# Mutating an antibody Fv against a DUF982 protein

Our target was a DUF982 domain-containing protein from an unclassified Mesorhizobium.

Target sequence: MPITVVLNGETEEIGRVADAMDFLQRWPVDRRGPLYRTALKACGAAIAAQMSEEEAIAAFAGFARLTRVVVANDAFGVPANPEQFHKPLEK

Starting Fv, numbered sequentially along each chain: VH: EVQLVESGGGLVQPGGSLRLSCAASGFTFSSYDMNWVRQAPGKGLEWVGFIDTEAYGSTTEYSTSVKGRFTISRDNSKNTLYLQMNSLRAEDTAVYYCARATPYQYFDFWGQGTLVTVSS VL: DIQMTQSPSSLSASVGDRVTITCRASSSINVLHWYQQKPGKAPKLLIYDISTLQSGVPSRFSGSGSGTDYTLTISSLQPEDFATYYCQQSYLWPLTFGQGTKLEIK

The predicted pose of the binder on its target:
Amino acid sequence: MPITVVLNGETEEIGRVADAMDFLQRWPVDRRGPLYRTALKACGAAIAAQMSEEEAIAAFAGFARLTRVVVANDAFGVPANPEQFHKPLEK
Amino acid sequence: EVQLVESGGGLVQPGGSLRLSCAASGFTFSSYDMNWVRQAPGKGLEWVGFIDTEAYGSTTEYSTSVKGRFTISRDNSKNTLYLQMNSLRAEDTAVYYCARATPYQYFDFWGQGTLVTVSS
Amino acid sequence: DIQMTQSPSSLSASVGDRVTITCRASSSINVLHWYQQKPGKAPKLLIYDISTLQSGVPSRFSGSGSGTDYTLTISSLQPEDFATYYCQQSYLWPLTFGQGTKLEIK
């Protein structure tokens, strides 16, 4: 299920790792803390086939929820559980 | 079992330098972010800084109180974390802990600490 | 930098009491963790991500909060809970701790 996010008043759907990576590359530099870094690492790992795309999207969803960019659910699904965000990344 | 053992603490004069080591075992050291946290006698915890994994360039972040004076490094072949402390001041007197971080930067394992005393 | 302010700085309570410790951030955060430190020992992770108990932590401990205000609650104080408690944010670098709350039993 795609995740709908808002950045700078513009909504986007994030269904693939490429969508998540593009969103992260536009994230404000002064707000790139530990949550951003973890989501970026997960997406990079999935691109490198070191992690599944599903796991990487779950990590991105946690980032998006905790940074409050997720659009409230209306008709299109339930955002990912934030607890998935805490799974350690592996090499 | 996870173990972190700090060493290198001692008495040093203001303006001096000291290098701390943290020997890690019981986990894949190269896969974890590593942190230094300090505690002045009778005071609270203060985060000192962190170093990322080598896979992500071993980038570092520092607290404002030590930035420019302290340098964190790691040697994955020796499973060792280092803290190089330069231009030491009396307010740097503390027990220094080595801490393992999860990806979300909370610290699930800590060493027992090593005492650094900066005094003339 | 995000400053974390704990209250109270210290408190005394009896075994069986309900104890609440608060942590206030200088700006809104959504990621906060709690540590317990006993005298002469290293800190121990108690709660991560506001409310998730670390493995092995008794269920009498709980955490809650959002925005700038967070709490750690001990529902029925035990003698082994004598310690100092610290909150820590990991929303932005530099990572910062609260100044600590010393809990004394009896």
């Amino acid at each position: 299920m795609p995740i709908t996010v808002v950045l700078n008043g513009e909504t986007e759907e994030i269904g693939r790792v490429a969508d998540a990576m593009d969103f992260l590359q536009r994230w404000p530099v002064d707000r790139r803390g530990p949550l951003y870094r973890t989501a970026l690492k997960a997406c990079g790992a999935a691109i490198a086939a070191q992690m599944s795309e599903e796991e990487a999207i779950a990590a991105f969803a946690g980032f998006a929820r905790l940074t409050r960019v997720v659009v409230a659910n209306d008709a299109f699904g339930v955002p990912a559980n934030p607890e998935q965000f805490h799974k350690p990344l592996e090499k | 079992e996870v173990q972190l053992v700090e060493s290198g603490g001692g008495l040093v004069q203001p303006g001096g330098s000291l290098r701390l080591s943290c020997a890690a075992s019981g986990f894949t050291f190269s896969s974890y972010d590593m942190n230094w946290v300090r505690q002045a006698p009778g005071k609270g915890l203060e985060w000192v800084g962190f170093i990322d994994t080598e896979a992500y360039g071993s980038t570092t972040e520092y607290s404002t109180s030590v930035k420019g004076r302290f340098t964190i490094s790691r040697d994955n072949s020796k499973n060792t974390l280092y803290l190089q402390m330069n231009s030491l001041r009396a307010e740097d007197t503390a027990v220094y802990y080595c801490a393992r971080a999860t990806p979300y930067q909370y610290f699930d394992f800590w060493g027992q600490g090593t005492l650094v005393t900066v005094s003339s | 930098d995000i400053q974390m302010t704990q209250s109270p700085s210290s408190l005394s309570a009896s075994v069986g009491d309900r104890v609440t410790i608060t942590c206030r951030a200088s700006s809104s955060i959504n990621v906060l963790h709690w540590y317990q430190q006993k005298p002469g020992k290293a800190p121990k992770l108690l709660i991560y991500d506001i409310s998730t108990l670390q493995s092995g932590v008794p269920s009498r401990f709980s955490g809650s909060g959002s925005g700038t205000d967070y709490t750690l609650t001990i529902s029925s104080l035990q003698p082994e809970d004598f310690a100092t408690y610290y909150c820590q944010q990991s929303y932005l670098w530099p990572l910062t701790f609260g100044q600590g709350t010393k809990l004394e039993i009896k």

Every structure and every effect on binding here came from prediction, and none was measured.

## 1. Heavy-chain 56 and light-chain 30

We began with heavy-chain Y to I at position 56 and light-chain N to G at position 30, which together barely moved predicted binding. In CDR-H2, I56 still lay against target K41 but lacked tyrosine's hydrogen bond to its backbone. In CDR-L1, glycine gave up hydrogen bonds to target L66 and R68. Those bonds seemed dispensable in this combination, and the starting design remained the current lead.

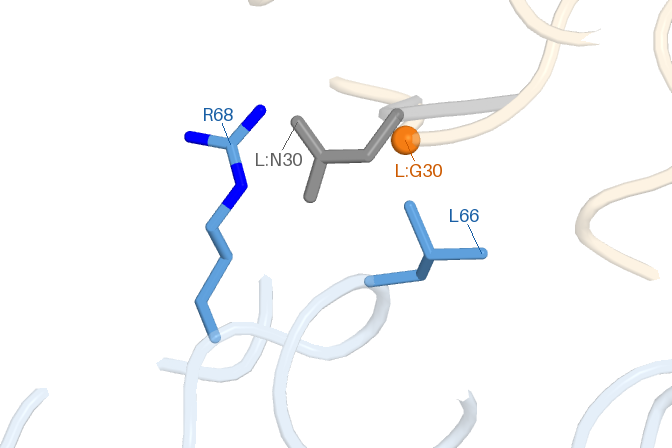
Light-chain N to G at position 30 is overlaid near target L66 and R68, with the old side chain gray, the new orange and the target blue. Each close-up shows one of several predicted models, with close polar atoms joined by dashes; a bond that most other predictions lack is treated as absent in the text.

## 2. Heavy-chain 50 and 56

The variant with heavy-chain F to N at position 50 and Y to F at position 56 was predicted to bind more avidly than the current lead. Where F50 had rested against target R37, asparagine made a hydrogen bond, plausibly suiting that charged side chain better. F56 stayed against target K41 without the hydrogen bond. Neither mutation could claim the credit alone, and both were carried forward.

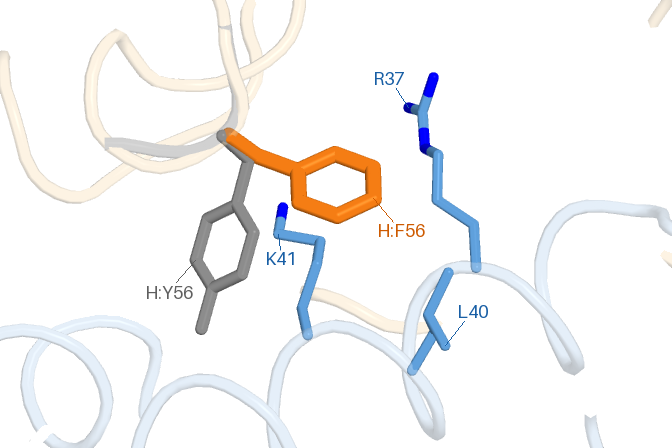
Heavy-chain Y to F at position 56 is overlaid beside target R37, L40 and K41.

## 3. Heavy-chain 32 and light-chain 91

Relative to the current lead, heavy-chain Y to K at position 32 with light-chain Y to K at position 91 was predicted to bind worse. Neither residue at 32 held a stable contact. In CDR-L3, Y91 had leaned on target L35 and T67, whereas lysine only grazed target G33 and P34, and the Fv shifted. Losing a ring beside leucine may have hurt. We kept neither mutation.

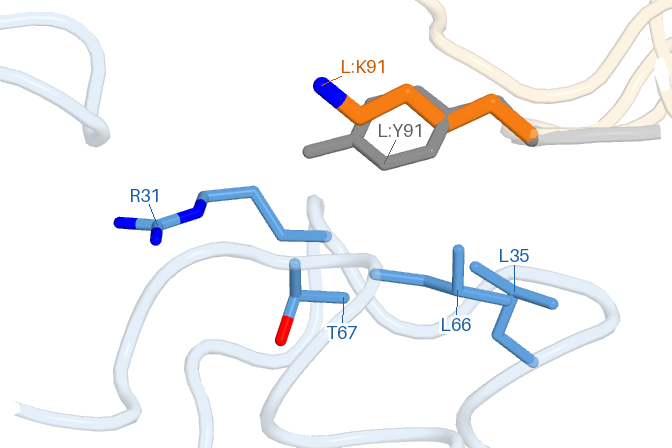
Light-chain Y to K at position 91 appears with target R31, L35, L66 and T67.

## 4. Heavy-chain 52 and light-chain 90

Next we modeled heavy-chain D to N at position 52 with light-chain S to D at position 90, and the pair severely impaired predicted binding. D52 had formed salt bridges with target R37 and K41, which neutral asparagine could not replace. S90 had only brushed target P34. The variant could not be placed reliably, so blaming the lost charge was only a guess, and we dropped both mutations.

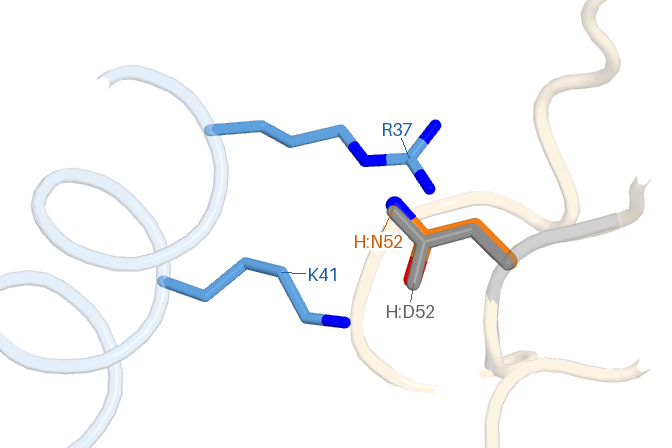
Heavy-chain D to N at position 52 is superimposed on the earlier complex, near target R37 and K41.

## 5. Heavy-chain 32

Under heavy-chain Y to M at position 32, predicted binding was essentially unaffected. Neither side chain engaged the target consistently from this CDR-H1 position, although the Fv shifted and heavy-chain P103 reached target P88. The current lead stood.

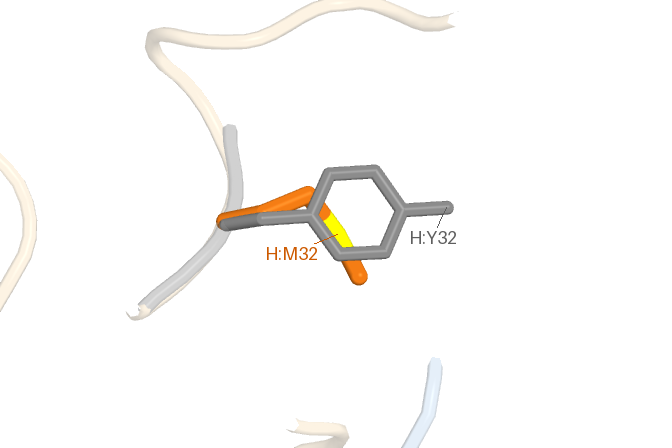
Heavy-chain Y to M at position 32 is overlaid, with no target residue close enough to draw.

## 6. Heavy-chain 106

Once heavy-chain Y to I at position 106 was made, the modeled interaction was strengthened. Neither residue had a lasting target contact, so the contacts did not explain the gain. Perhaps the smaller side chain let CDR-H3 settle differently. This variant became the current lead.

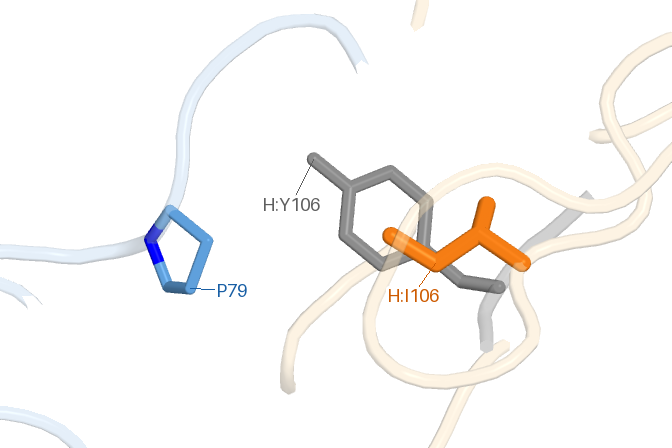
Heavy-chain Y to I at position 106 appears near target P79.

## 7. Heavy-chain 104

Heavy-chain Y to F at position 104 was worth a look, because it impaired predicted binding. The CDR-H3 ring still met target L35, T38 and L66 but no longer reached V78, and light-chain N30 lost its hydrogen bond to target R68. Since only a hydroxyl had gone, its reach or polarity presumably mattered. We kept tyrosine.

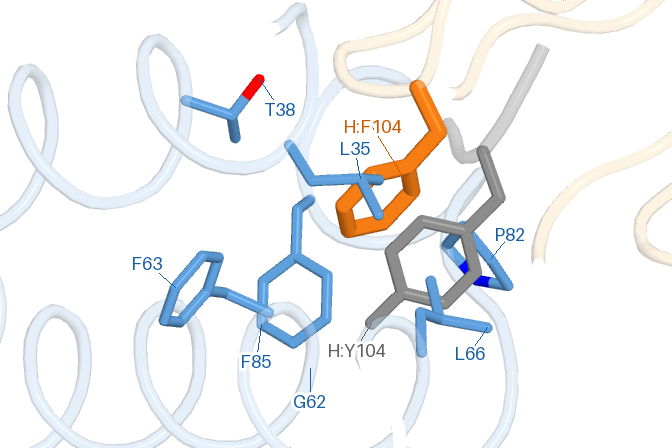
Heavy-chain Y to F at position 104 sits among target L35, T38, G62, F63, L66, P82 and F85.

## 8. Heavy-chain 32 and 108

The variant combining heavy-chain Y to M at position 32 and D to I at position 108 was expected to bind more avidly than the current lead. Y32 had by now been touching target P82, while methionine lay against target H86 and P88. Unlike the unengaged aspartate, I108 met target P82 and E83, plausibly because a nonpolar side chain suited proline and avoided repelling glutamate.

The Fv shifted, and heavy-chain Y104 gained a hydrogen bond to the backbone of target A59, while heavy-chain D33 lost its salt bridge to target K41. Both mutations were carried forward.

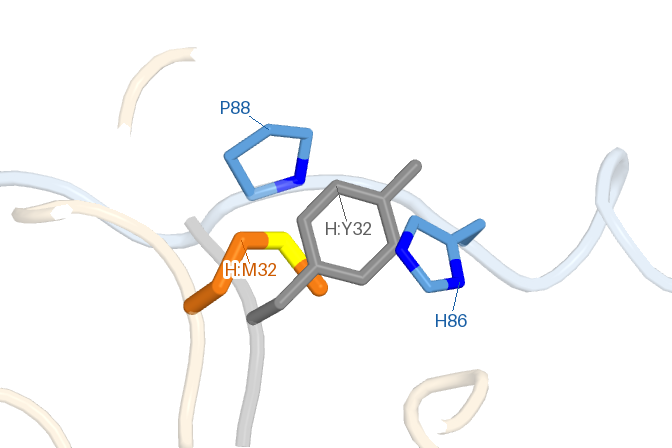
Heavy-chain Y to M at position 32 is overlaid beside target H86 and P88.

## 9. Light-chain 50

Compared with the current lead, light-chain I to T at position 50 was predicted to bind worse. In CDR-L2, isoleucine had only skimmed target R68, and threonine made no persistent contact. The Fv moved, separating heavy-chain S31 from target P88 and heavy-chain Y104 from target G62, so the cost may have been indirect. Isoleucine stayed.

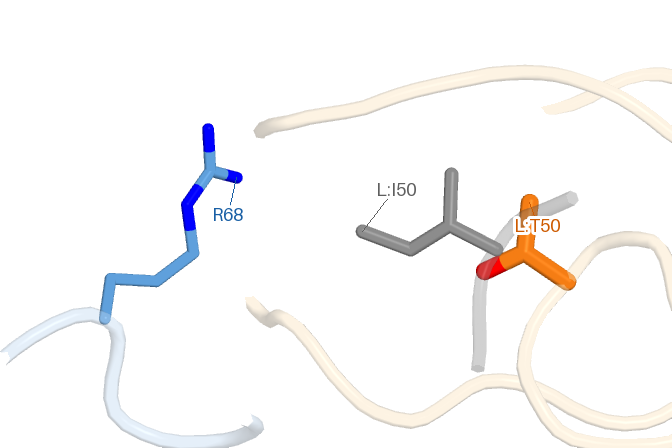
Light-chain I to T at position 50 appears near target R68.

## 10. Heavy-chain 101 and 104

Here we modeled heavy-chain A to V at position 101 with Y to K at position 104, which greatly impaired computed binding. Position 101 had no regular contact either way. Y104 had nestled among target L35, T38, G62, L66 and F85, but lysine scarcely reached L35 and lost the bond to A59. A charge probably suited this largely nonpolar site poorly, though valine may have contributed. We discarded both.

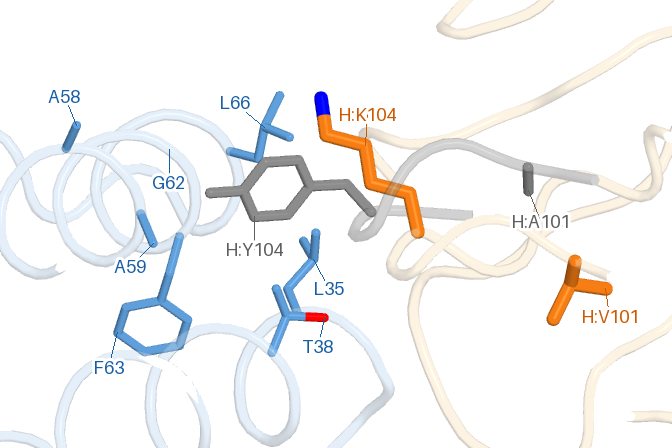
Heavy-chain Y to K at position 104 and A to V at position 101 appear with target L35, T38, A58, A59, G62, F63 and L66.

## 11. Light-chain 49 and 95

Under light-chain D to F at position 49 and L to R at position 95, predicted binding was far worse. D49 had touched target L66 and formed a salt bridge with R68. Phenylalanine met target G62 and L66 but forfeited the bridge, while arginine lost leucine's faint contact with target P34. The Fv adopted a different orientation, for which either mutation could have been responsible. Neither was kept.

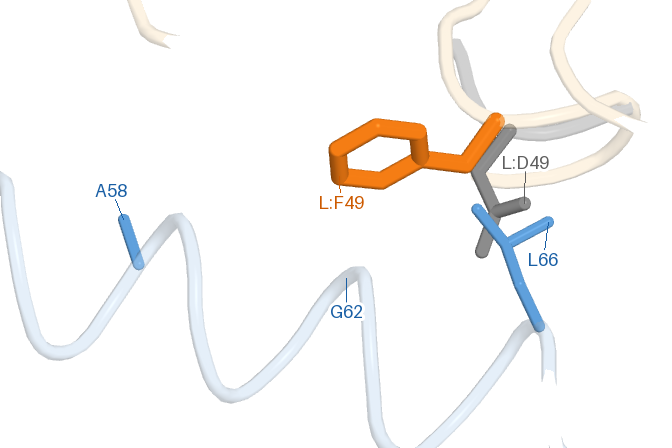
Light-chain D to F at position 49 is overlaid near target A58, G62 and L66.

## 12. Heavy-chain 56 and 108

Once heavy-chain F to Y at position 56 and I to D at position 108 were made, the modeled interaction was undermined. Y56 traded target L89 for A42 and M51, and its backbone hydrogen-bonded to target K41. D108 kept target P82 but lost E83, consistent with like charges repelling, though this pair could not isolate the cause. The current lead stood.

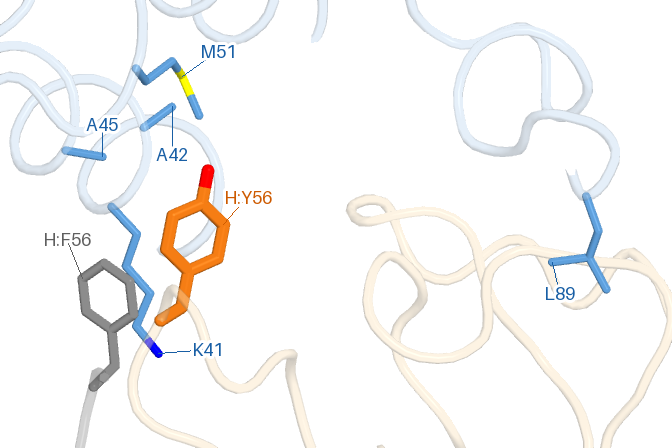
Heavy-chain F to Y at position 56 appears with target K41, A42, A45, M51 and L89.

## 13. Heavy-chain 33 and 56

Heavy-chain D to L at position 33 with F to L at position 56 deserved a look, because the pair weakened predicted binding. L56 stayed against target K41, adding a backbone hydrogen bond, but lost target L89. L33 forfeited the salt bridge to target R37, and heavy-chain N50 and D52 lost their bonds to it too. Heavy-chain E61 formed a new bridge there, apparently without compensating. We dropped both mutations.

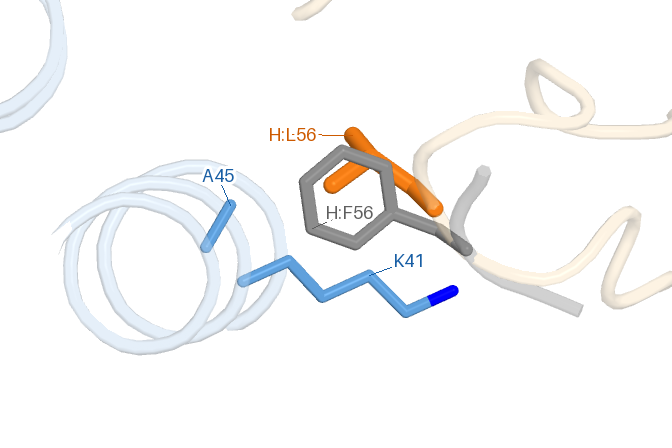
Heavy-chain F to L at position 56 is overlaid near target K41 and A45.

## 14. Heavy-chain 31

The variant with heavy-chain S to L at position 31 was expected to bind about as well as the current lead. Serine had rested against target P88 and E90, while leucine only brushed P88 and L89. Extra nonpolar bulk seemed to buy nothing at this loop, so serine stayed.

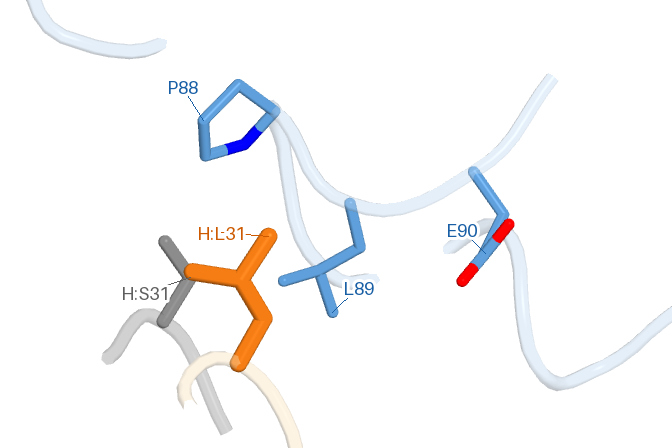
Heavy-chain S to L at position 31 appears with target P88, L89 and E90.

## 15. Heavy-chain 32

Relative to the current lead, heavy-chain M to Y at position 32 was predicted to bind worse. Tyrosine lost methionine's contacts with target H86 and P88, and heavy-chain Y104 lost its hold on target A59 and G62. Methionine had been neutral in variant 5, so its value seemed to depend on heavy-chain I106, I108 or both. We retained it.

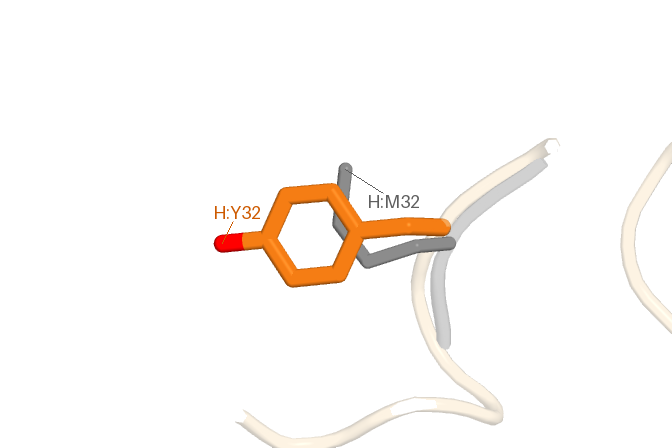
Heavy-chain M to Y at position 32 is overlaid, with no target residue within drawing range.

## 16. Heavy-chain 103 and light-chain 48

We modeled heavy-chain P to F at position 103 with light-chain Y to G at position 48, and predicted binding suffered badly. F103 kept proline's backbone hydrogen bond to target T38 but lost F85 and H86. In the framework, glycine surrendered tyrosine's contact with target P82 and hydrogen bond to the P79 backbone. The Fv shifted, loosening heavy-chain Y104. Either mutation might have unseated it, and neither was kept.

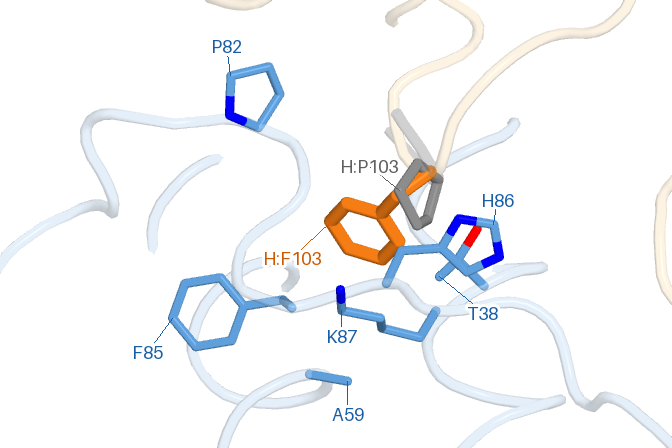
Heavy-chain P to F at position 103 appears with target T38, A59, P82, F85, H86 and K87.

## What the predictions favored

Variant 8 was the best overall, with a confidently modeled interface and far better predicted binding than the start. It carried heavy-chain M32, N50, F56, I106 and I108.

Final sequence: VH: EVQLVESGGGLVQPGGSLRLSCAASGFTFSSMDMNWVRQAPGKGLEWVGNIDTEAFGSTTEYSTSVKGRFTISRDNSKNTLYLQMNSLRAEDTAVYYCARATPYQIFIFWGQGTLVTVSS VL: DIQMTQSPSSLSASVGDRVTITCRASSSINVLHWYQQKPGKAPKLLIYDISTLQSGVPSRFSGSGSGTDYTLTISSLQPEDFATYYCQQSYLWPLTFGQGTKLEIK

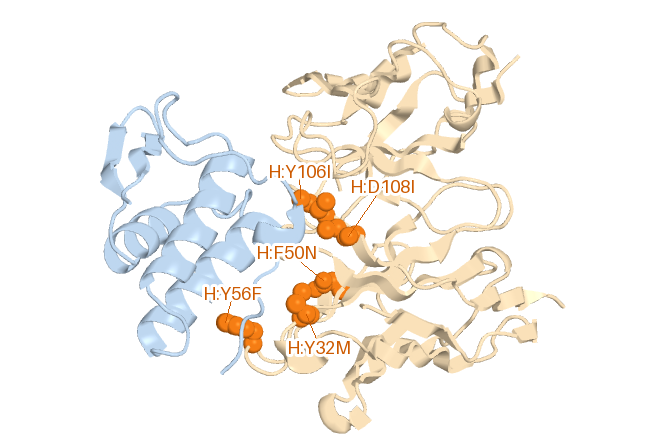
The final complex has the target in pale blue, the binder in pale orange and the mutated side chains as orange spheres.

The predictions favored acidic and polar partners for the target's basic residues: heavy-chain D33, N50 and D52 around R37 and K41, and light-chain D49 at R68. They favored tyrosine at heavy-chain 104, between the target helices carrying L35 and L66. Along the target stretch from P82 to P88, they favored nonpolar side chains, namely heavy-chain M32, P103, I106 and I108, supported by light-chain Y48.

They argued against removing those acids, putting lysine in place of the contacting tyrosines, or returning an acid beside target E83, although all of that evidence came from paired mutations. Single mutations argued against phenylalanine at heavy-chain 104, threonine at light-chain 50 and, in the final setting, tyrosine at heavy-chain 32.